# Antibody Fv design against a rhodanese domain-containing protein

Target, from Actinomycetota: MALGINNSPSIEPEQLEKLIQDGFKLIDVREQDEWNAGHHKSAEHIPMGMITDNMNKFKDSEKYIFVCRSGARSGRVTNFIASQDIESYNLSGGMKELQNFTEKIFNSEGNPGQII

Starting Fv: VH: QVQLQESGPGLVKPSETLSLTCTVSGGFSEDEYYIFGWIRQPPGKGLEWIGSIDNYGMSYYNPSLKSRVTISVDTSKNQFSLKMNSMTAADTAVYYCAREVGIVVRGSLGYIRYIIAYWGQGTLVTVSS VL: QSALTQPPSVSGAPGQRVAISCTGSSALIGPRNKVHWYQQLPRTAPKLLIYGNDKRLSGVPDRFSGSQSGTSASLVITGLQPEDEADYFCQSTDSSTRAKVFGTGTKVTVL

Co-folded model of the target and the binder:
Amino acid sequence: MALGINNSPSIEPEQLEKLIQDGFKLIDVREQDEWNAGHHKSAEHIPMGMITDNMNKFKDSEKYIFVCRSGARSGRVTNFIASQDIESYNLSGGMKELQNFTEKIFNSEGNPGQII
Amino acid sequence: QVQLQESGPGLVKPSETLSLTCTVSGGFSEDEYYIFGWIRQPPGKGLEWIGSIDNYGMSYYNPSLKSRVTISVDTSKNQFSLKMNSMTAADTAVYYCAREVGIVVRGSLGYIRYIIAYWGQGTLVTVSS
Amino acid sequence: QSALTQPPSVSGAPGQRVAISCTGSSALIGPRNKVHWYQQLPRTAPKLLIYGNDKRLSGVPDRFSGSQSGTSASLVITGLQPEDEADYFCQSTDSSTRAKVFGTGTKVTVL
């Protein structure tokens, strides 16, 4: 058995809706202003800088998909959460790509949102 | 082969801060994820995990030690470090640095878990009363 | 404060079988918690022996095997050899605190 796998797996945007229906939890790790401008309707918001302070919210019985703007921040969060034995995946291409695959992007007022 | 080497003082006075450094042979690849840990073992006793840190500086700690422990990483020097405040005789132990590695643990989706795989030789730290 | 409990010592003659139990709460050992085993030879650092309950690291003799059932895990050494005399520790991750927890340790003595 080879050791040294260094990156958690990613999922593609077109998979997201089915995975949410299957019970995966979507976590948006962008900053508050990015979230307020536009986010997926099903997402929970935990900015990357608050992840370590909110570790008790993650359960090993749940499966998590992390998203940021382009995938870089959420990739780092995905690996960190996986290091604590919690099943996690990075959304490939981030919100930038996801916006092309869904109409469920809303701002914090509930109106159609914008990815910034 | 991955090699880890602890360095730092072997003797610390009570109430002072322990400072240890671990040097990682081979360094860090820019595009890869690395995670490291500190573990200690009092003489004749068992192992206690202190905390872990990734190469981006995200860390987590044993809750029993968290209030006095800081782990940091300096990727430009291929090093990570442990600081432990308010040392007492109970903190006398061999201190090990370690690297965790990822393994595939489930199914076609491919989930990764990290395990403590590579250990340094350890360094004895004595807290002199 | 979760604990992984192991017997303090076990012993056997060369060629015999010894088993080391590792028991804990459902937060430490269960369907989603994998148990790893470390061997610590005298005056050396621990080394990984078994990971993911039952996977041997490359180079580990097949006389070492691991298993997990319920809230218990076990390391079995068959064909016990003098060089197996060491301390053995189980390890898992606490599902509530995310802390890495080592077992209390078992000294294996070869008679």
């Amino acid at each position: 058995m080879a050791l040294g796998i260094n990156n958690s797996p990613s999922i593609e945007p077109e998979q997201l809706e089915k995975l949410i229906q299957d019970g995966f939890k979507l976590i948006d790790v962008r900053e508050q202003d990015e979230w307020n401008a536009g986010h997926h309707k099903s997402a929970e918001h935990i900015p990357m800088g608050m992840i370590t302070d909110n570790m008790n919210k993650f359960k090993d019985s749940e499966k998590y998909i992390f998203v940021c703007r382009s995938g870089a921040r959420s990739g780092r969060v995905t690996n960190f959460i996986a290091s604590q034995d919690i099943e996690s995946y990075n959304l490939s291409g981030g919100m930038k790509e996801l916006q092309n695959f869904t109409e469920k992007i809303f701002n914090s007022e509930g109106n159609p949102g914008q990815i910034i | 082969q991955v090699q880890l080497q602890e360095s730092g003082p072997g003797l610390v006075k009570p109430s002072e801060t322990l400072s240890l450094t671990c040097t990682v042979s081979g360094g860090f690849s820019e595009d890869e994820y690395y995670i490291f840990g500190w573990i200690r073992q009092p003489p004749g006793k068992g192992l206690e995990w202190i905390g872990s840190i990734d190469n981006y500086g995200m860390s987590y700690y044993n809750p029993s030690l968290k209030s006095r422990v800081t782990i940091s990483v300096d990727t430009s020097k291929n090093q990570f470090s442990l600081k432990m405040n308010s040392m007492t005789a109970a903190d006398t132990a061999v201190y090990y640095c370690a690297r965790e590695v990822g393994i595939v643990v489930r199914g076609s989706l491919g989930y990764i878990r990290y395990i403590i795989a590579y250990w340094g030789q350890g360094t004895l730290v004595t807290v002199s009363s | 404060q979760s604990a992984l409990t192991q017997p303090p010592s076990v012993s056997g003659a060369p060629g015999q079988r010894v088993a080391i139990s590792c028991t804990g709460s459902s937060a430490l050992i269960g369907p989603r918690n994998k148990v790893h085993w470390y061997q610590q030879l005298p005056r050396t650092a621990p080394k990984l022996l078994i990971y993911g309950n039952d996977k041997r690291l490359s180079g580990v003799p097949d006389r070492f095997s691991g298993s997990q059932s319920g809230t218990s895990a076990s390391l079995v050494i068959t064909g016990l050899q003098p060089e197996d005399e060491a301390d053995y520790f189980c390890q898992s991750t606490d599902s509530s605190t995310r802390a890495k927890v080592f077992g209390t340790g078992t000294k294996v003595t070869v008679l």

In the starting model, heavy-chain CDR-H2 lay against the target helix spanning Arg76 to Gln84. CDR-H3 reached the target's N-terminal segment and its Asp85 to Tyr89 stretch, while arginines from the two chains paired with target Asp60 and Asp85.

All structures and binding outcomes here came from computation rather than experiment. Numbering is sequential along each chain, with no antibody scheme applied. The parent is the best design at the time of each trial.

## CDR-H3 and the target's N-terminal segment

Trial 1 installed heavy-chain Gly102 to Asp and light-chain Asn33 to Asp, giving a far inferior predicted binder. Heavy-chain Gly102 had made a backbone hydrogen bond with target Ile5, and light-chain Asn33 had grazed target Asp60. The variant could not be placed reliably. Crowding or charge repulsion may have contributed.

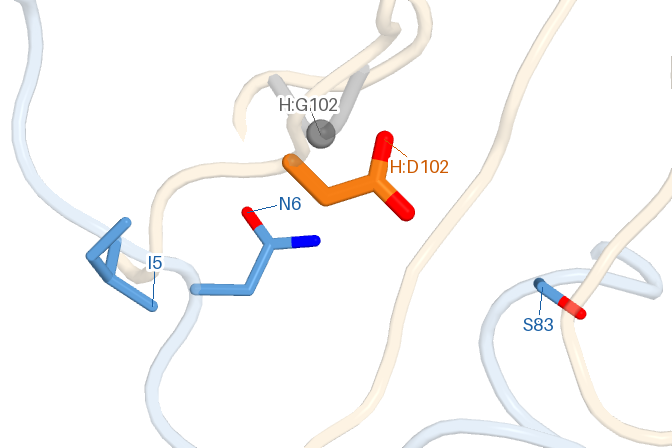
Heavy-chain Gly102 to Asp, old residue gray and new orange, with target Ile5, Asn6 and Ser83 in blue. In every panel, a dashed line is a polar contact in that particular model; the discussion ignores those that don't recur across predictions.

In trial 2, following heavy-chain Ile112 to Thr and light-chain Leu57 to Tyr, predicted affinity was roughly maintained, and the parent stayed. Threonine gave up isoleucine's packing against target Ile5 and Asn7 to Pro9, while tyrosine, like leucine, rested on target Leu3. The isoleucine's bulk therefore seemed dispensable.

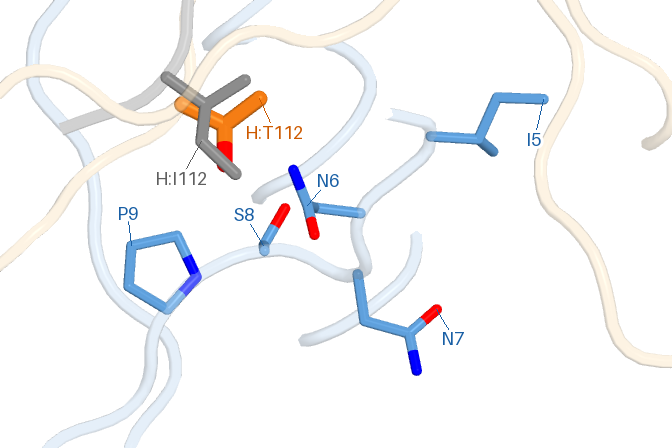
Heavy-chain Ile112 to Thr beside target Ile5 through Pro9.

## The helix face and the adjoining loop and strand

Under trial 3's substitutions, heavy-chain Asp54 to Ser and Tyr60 to Leu, affinity was expected to decrease. Leucine kept tyrosine's contact with target Gln84 but lost the packing on Phe80 and the hydrogen bond to Ser83's backbone. Serine lost aspartate's marginal contact with target Phe80, so either change could have been responsible.

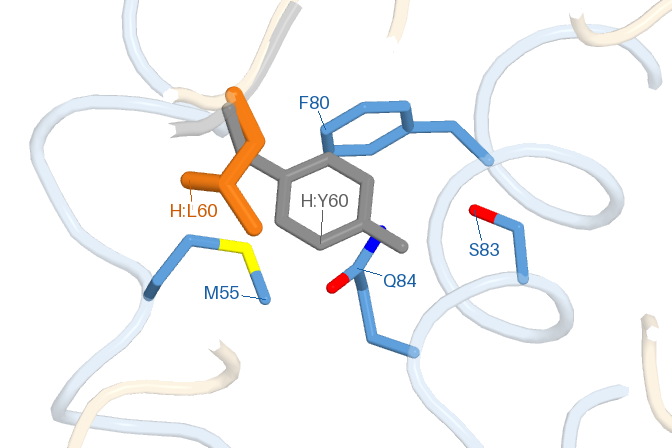
Heavy-chain Tyr60 to Leu near target Met55, Phe80, Ser83 and Gln84.

Swapped into the parent in trial 4, heavy-chain Tyr33 to Asp and Arg113 to Gly, with light-chain Tyr51 to His and Arg98 to Trp, severely impaired predicted binding. Both arginines had hydrogen-bonded to the backbone of target Asp85, and the heavy-chain one had also paired with its charge. No dependable pose emerged, plausibly because positive charge was stripped from beside an acidic loop.

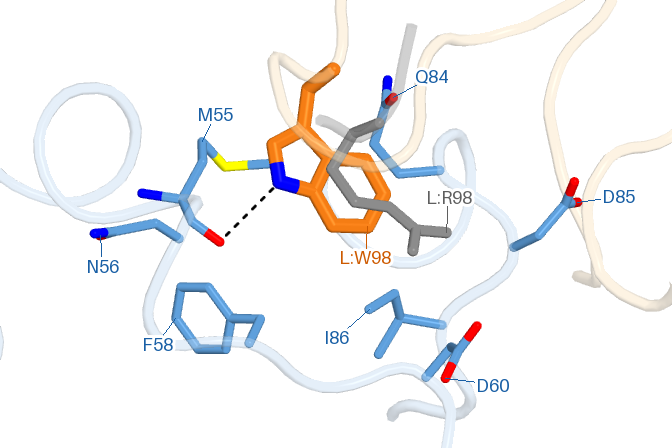
Light-chain Arg98 to Trp near target Asp60, Gln84, Asp85 and Ile86.

With heavy-chain Tyr60 to Leu and Tyr111 to Phe, the trial 5 binder was predicted to hold the target more firmly and became the parent. Heavy-chain Tyr111 had packed only on target Glu87, whereas phenylalanine also reached Ala82, Ile86 and Tyr89. Losing the hydroxyl may have let the ring settle among these largely nonpolar neighbors. The leucine again kept only target Gln84, which pointed toward phenylalanine as the useful change, although neither was tested alone.

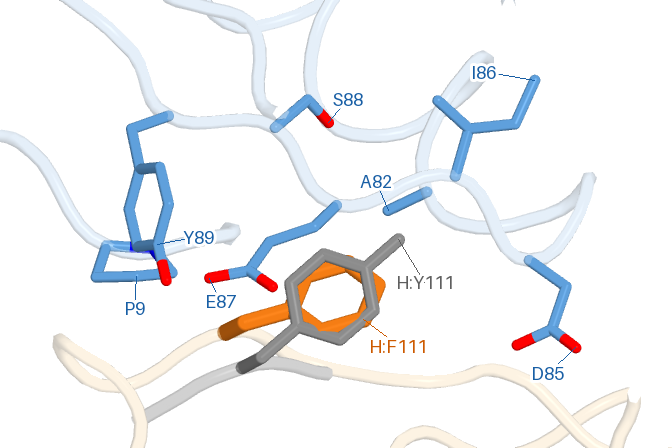
Heavy-chain Tyr111 to Phe beside target Ala82, Ile86, Glu87 and Tyr89.

Trial 6, heavy-chain Met58 to Phe and Ile112 to Ser, strengthened the modelled interaction, and both substitutions were carried forward. Methionine had touched target Ile51, Thr52 and Phe80, while phenylalanine spanned Met48, Thr52, Arg76, Val77 and Phe80. A broad, rigid ring plausibly filled this mostly hydrophobic patch between helices better. Serine only brushed the target, again suggesting that heavy-chain position 112 needed little bulk.

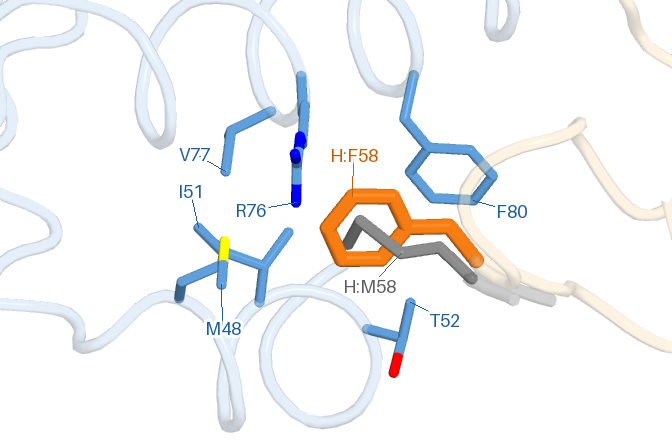
Heavy-chain Met58 to Phe among target Met48, Thr52, Arg76, Val77 and Phe80.

Trial 7 installed heavy-chain Tyr33 to Glu, Ser59 to Thr, Phe111 to Tyr and Ser112 to Thr, producing a much poorer predicted binder. Heavy-chain Tyr33 had lain against target Asn6, Asn79 and Ser83, hydrogen-bonding to the last. Trading that ring for a charge, or restoring the hydroxyl at heavy-chain position 111, may have hurt, but there was no trustworthy structure to check.

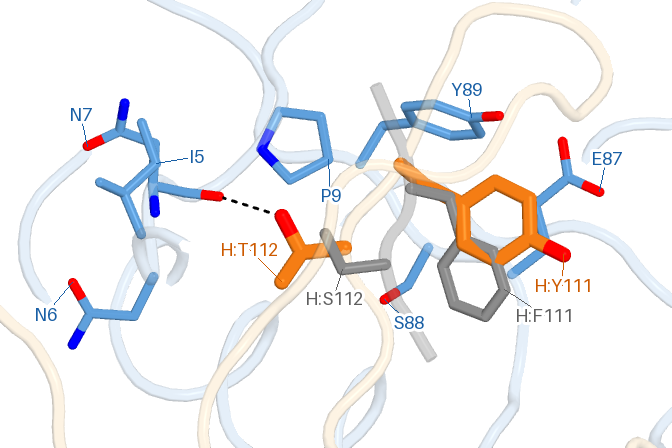
Heavy-chain Phe111 to Tyr and Ser112 to Thr near target Ile5, Pro9, Glu87 and Tyr89.

In trial 8, after heavy-chain Tyr33 to Ser, Phe58 to Leu and Leu109 to Gly, plus light-chain Leu57 to Asp, computed affinity fell steeply from the parent's. The heavy-chain substitutions removed both rings from the helix face and a leucine from target Phe24 and Tyr89. The new binding position was uncertain, leaving lost packing a likely but unconfirmed cause.

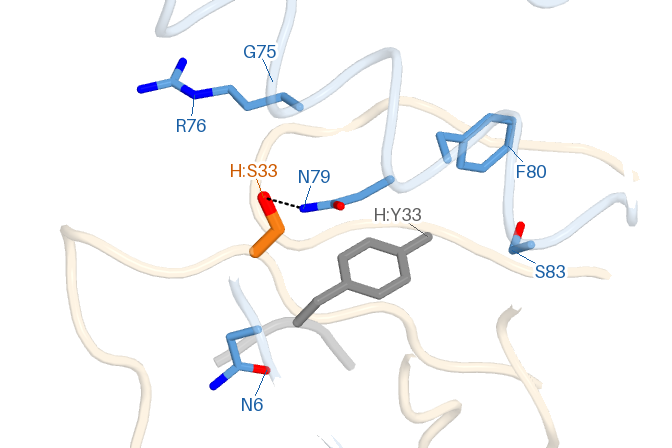
Heavy-chain Tyr33 to Ser near target Asn6, Asn79 and Ser83.

## The N-terminal segment and the light-chain edge

With heavy-chain Gly102 to Phe and light-chain Leu57 to Arg in trial 9, affinity was expected to increase, and the variant became the parent. Glycine's backbone hydrogen bonds with target Gly4 and Ile5 gave way to packing on Ile5, while the arginine found no lasting partner. The binder shifted, and heavy-chain Leu109 lost its packing on target Phe24 and Tyr89. These contacts did not readily explain the gain.

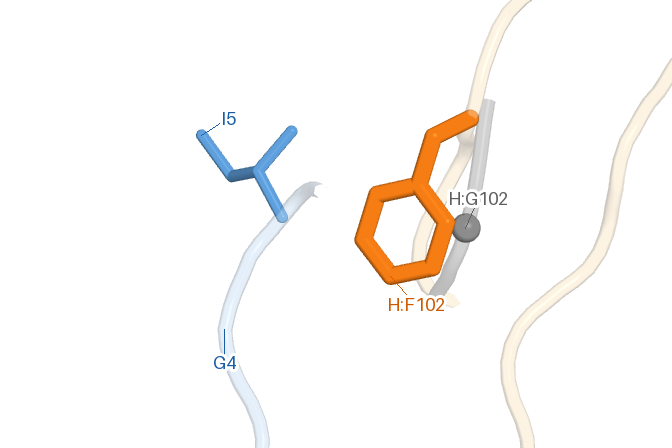
Heavy-chain Gly102 to Phe beside target Gly4 and Ile5.

Introduced in trial 10, heavy-chain Asn55 to Gln and Phe102 to Gly left predicted binding essentially unaltered and were not kept. Glycine lost the packing on target Ile5, but glutamine reached target Leu3 and hydrogen-bonded to its backbone, where the shorter asparagine had made no steady contact. The effects may have cancelled, or the ring may have mattered little.

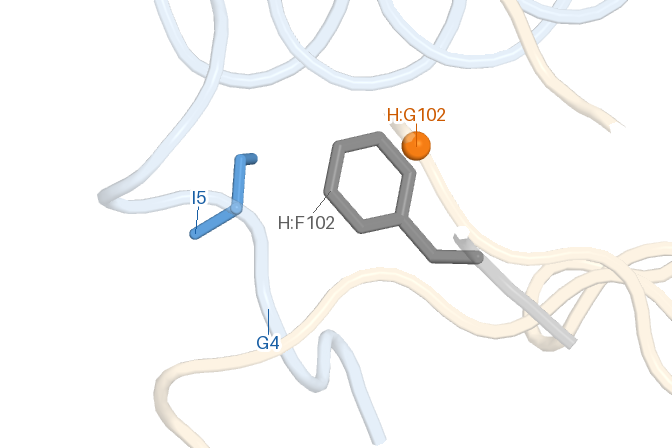
Heavy-chain Phe102 to Gly beside target Gly4 and Ile5.

With heavy-chain Ile103 to Thr, Gly107 to Ser and Tyr114 to Phe, plus light-chain Arg32 to Gly, the trial 11 binder gripped more firmly in the model and became the parent. The pose moved again. Threonine packed on target Met1 and Ala2, which isoleucine had not engaged, and neighboring heavy-chain Val104 gained a backbone hydrogen bond with target Met1. The new serine and phenylalanine had no stable contacts, and the glycine gave up arginine's hydrogen bond to target Asp60. Backbone pairing along the N-terminus may have outweighed the losses, though no substitution was isolated.

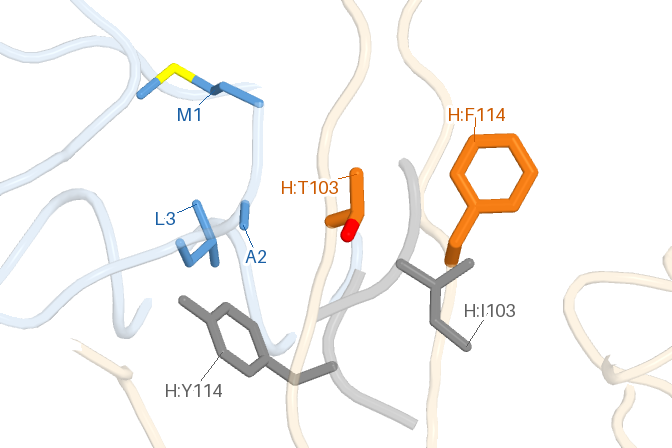
Heavy-chain Ile103 to Thr and Tyr114 to Phe with target Met1, Ala2 and Leu3, the old binder laid onto the new pose.

Trial 12, heavy-chain Ser29 to Gly and light-chain Arg98 to Tyr, left the predicted interaction about as strong, so the parent stayed. Tyrosine preserved arginine's packing on target Met55 and Ile86. It exchanged the salt bridge to target Asp60 for contact with Gln84 and a hydrogen bond to Phe58's backbone, apparently an even trade. Heavy-chain position 29 had no steady contact in either form.

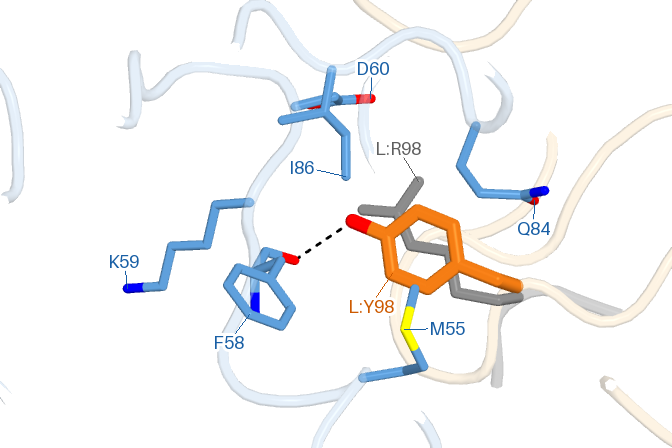
Light-chain Arg98 to Tyr among target Met55, Phe58, Asp60, Gln84 and Ile86.

## CDR-H1 between the N-terminus and the helix

Trial 13 installed heavy-chain Tyr33 to His and Arg106 to Thr, yielding an inferior predicted binder. Tyrosine had bridged target Leu3 and Gly4 to Asn79 and Ser83, but the smaller histidine kept only Asn79. CDR-H3 also lost backbone hydrogen bonds to target Met1 and Leu3. Heavy-chain position 106 was peripheral before and after, suggesting that the tyrosine had helped hold the N-terminus in place.

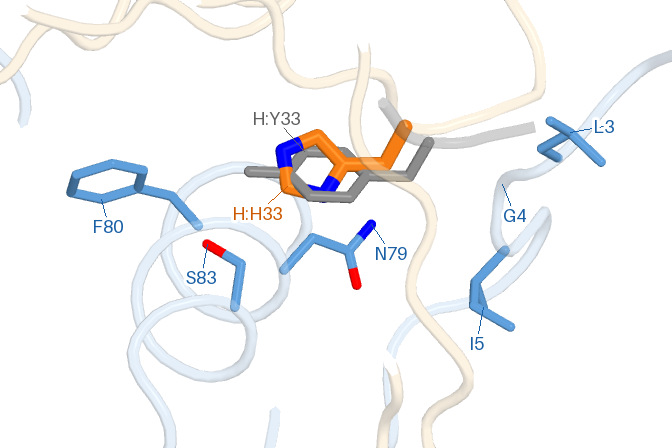
Heavy-chain Tyr33 to His near target Leu3, Gly4, Asn79 and Ser83.

In trial 14, following heavy-chain Tyr33 to Met, Asp54 to Lys and Phe111 to Gln, with light-chain Arg98 to Leu, predicted affinity decreased sharply. The substitutions removed the bridging tyrosine, the ring against target Glu87 and Tyr89, and the charge paired with target Asp60. No convincing complex was modelled, and their effects could not be separated.

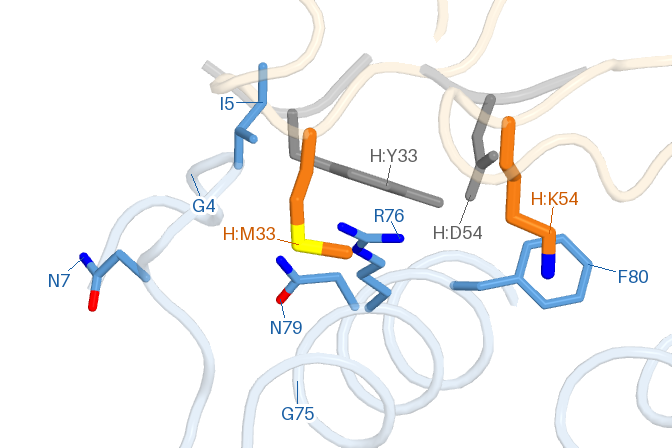
Heavy-chain Tyr33 to Met and Asp54 to Lys near target Gly4, Ile5, Asn79 and Phe80, the variant laid onto the parent's pose.

## The whole interface

The trial 11 design was the best, predicted to bind far better than the start. It carried heavy-chain Phe58, Leu60, Phe102, Thr103, Ser107, Phe111, Ser112 and Phe114, with light-chain Gly32 and Arg57.

Final Fv: VH: QVQLQESGPGLVKPSETLSLTCTVSGGFSEDEYYIFGWIRQPPGKGLEWIGSIDNYGFSLYNPSLKSRVTISVDTSKNQFSLKMNSMTAADTAVYYCAREVFTVVRSSLGFSRFIIAYWGQGTLVTVSS VL: QSALTQPPSVSGAPGQRVAISCTGSSALIGPGNKVHWYQQLPRTAPKLLIYGNDKRRSGVPDRFSGSQSGTSASLVITGLQPEDEADYFCQSTDSSTRAKVFGTGTKVTVL

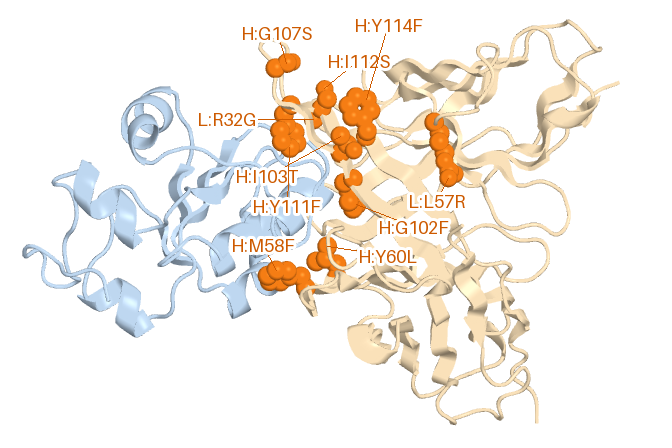
The final complex, target pale blue and binder pale orange, with side chains that differ from the start as orange spheres.

The predictions favored hydrophobic cover for target Thr52 and Phe80, supplied by heavy-chain Phe58 and Leu60, and a nonpolar ring at heavy-chain position 111 against target Glu87 and Tyr89. They favored tyrosine at heavy-chain position 33, linking the helix to the N-terminus, and backbone pairing of heavy-chain Phe102 and Val104 with target Leu3 and Met1. Heavy-chain Arg113 and light-chain Arg98 complemented target Asp85 and Asp60, although tyrosine served about as well at the light-chain site. A small side chain sufficed at heavy-chain position 112.

The predictions disfavored adding acidic residues at the interface, removing several packing or charge-pairing side chains together, and every tested replacement of heavy-chain Tyr33, though each of these came with other substitutions.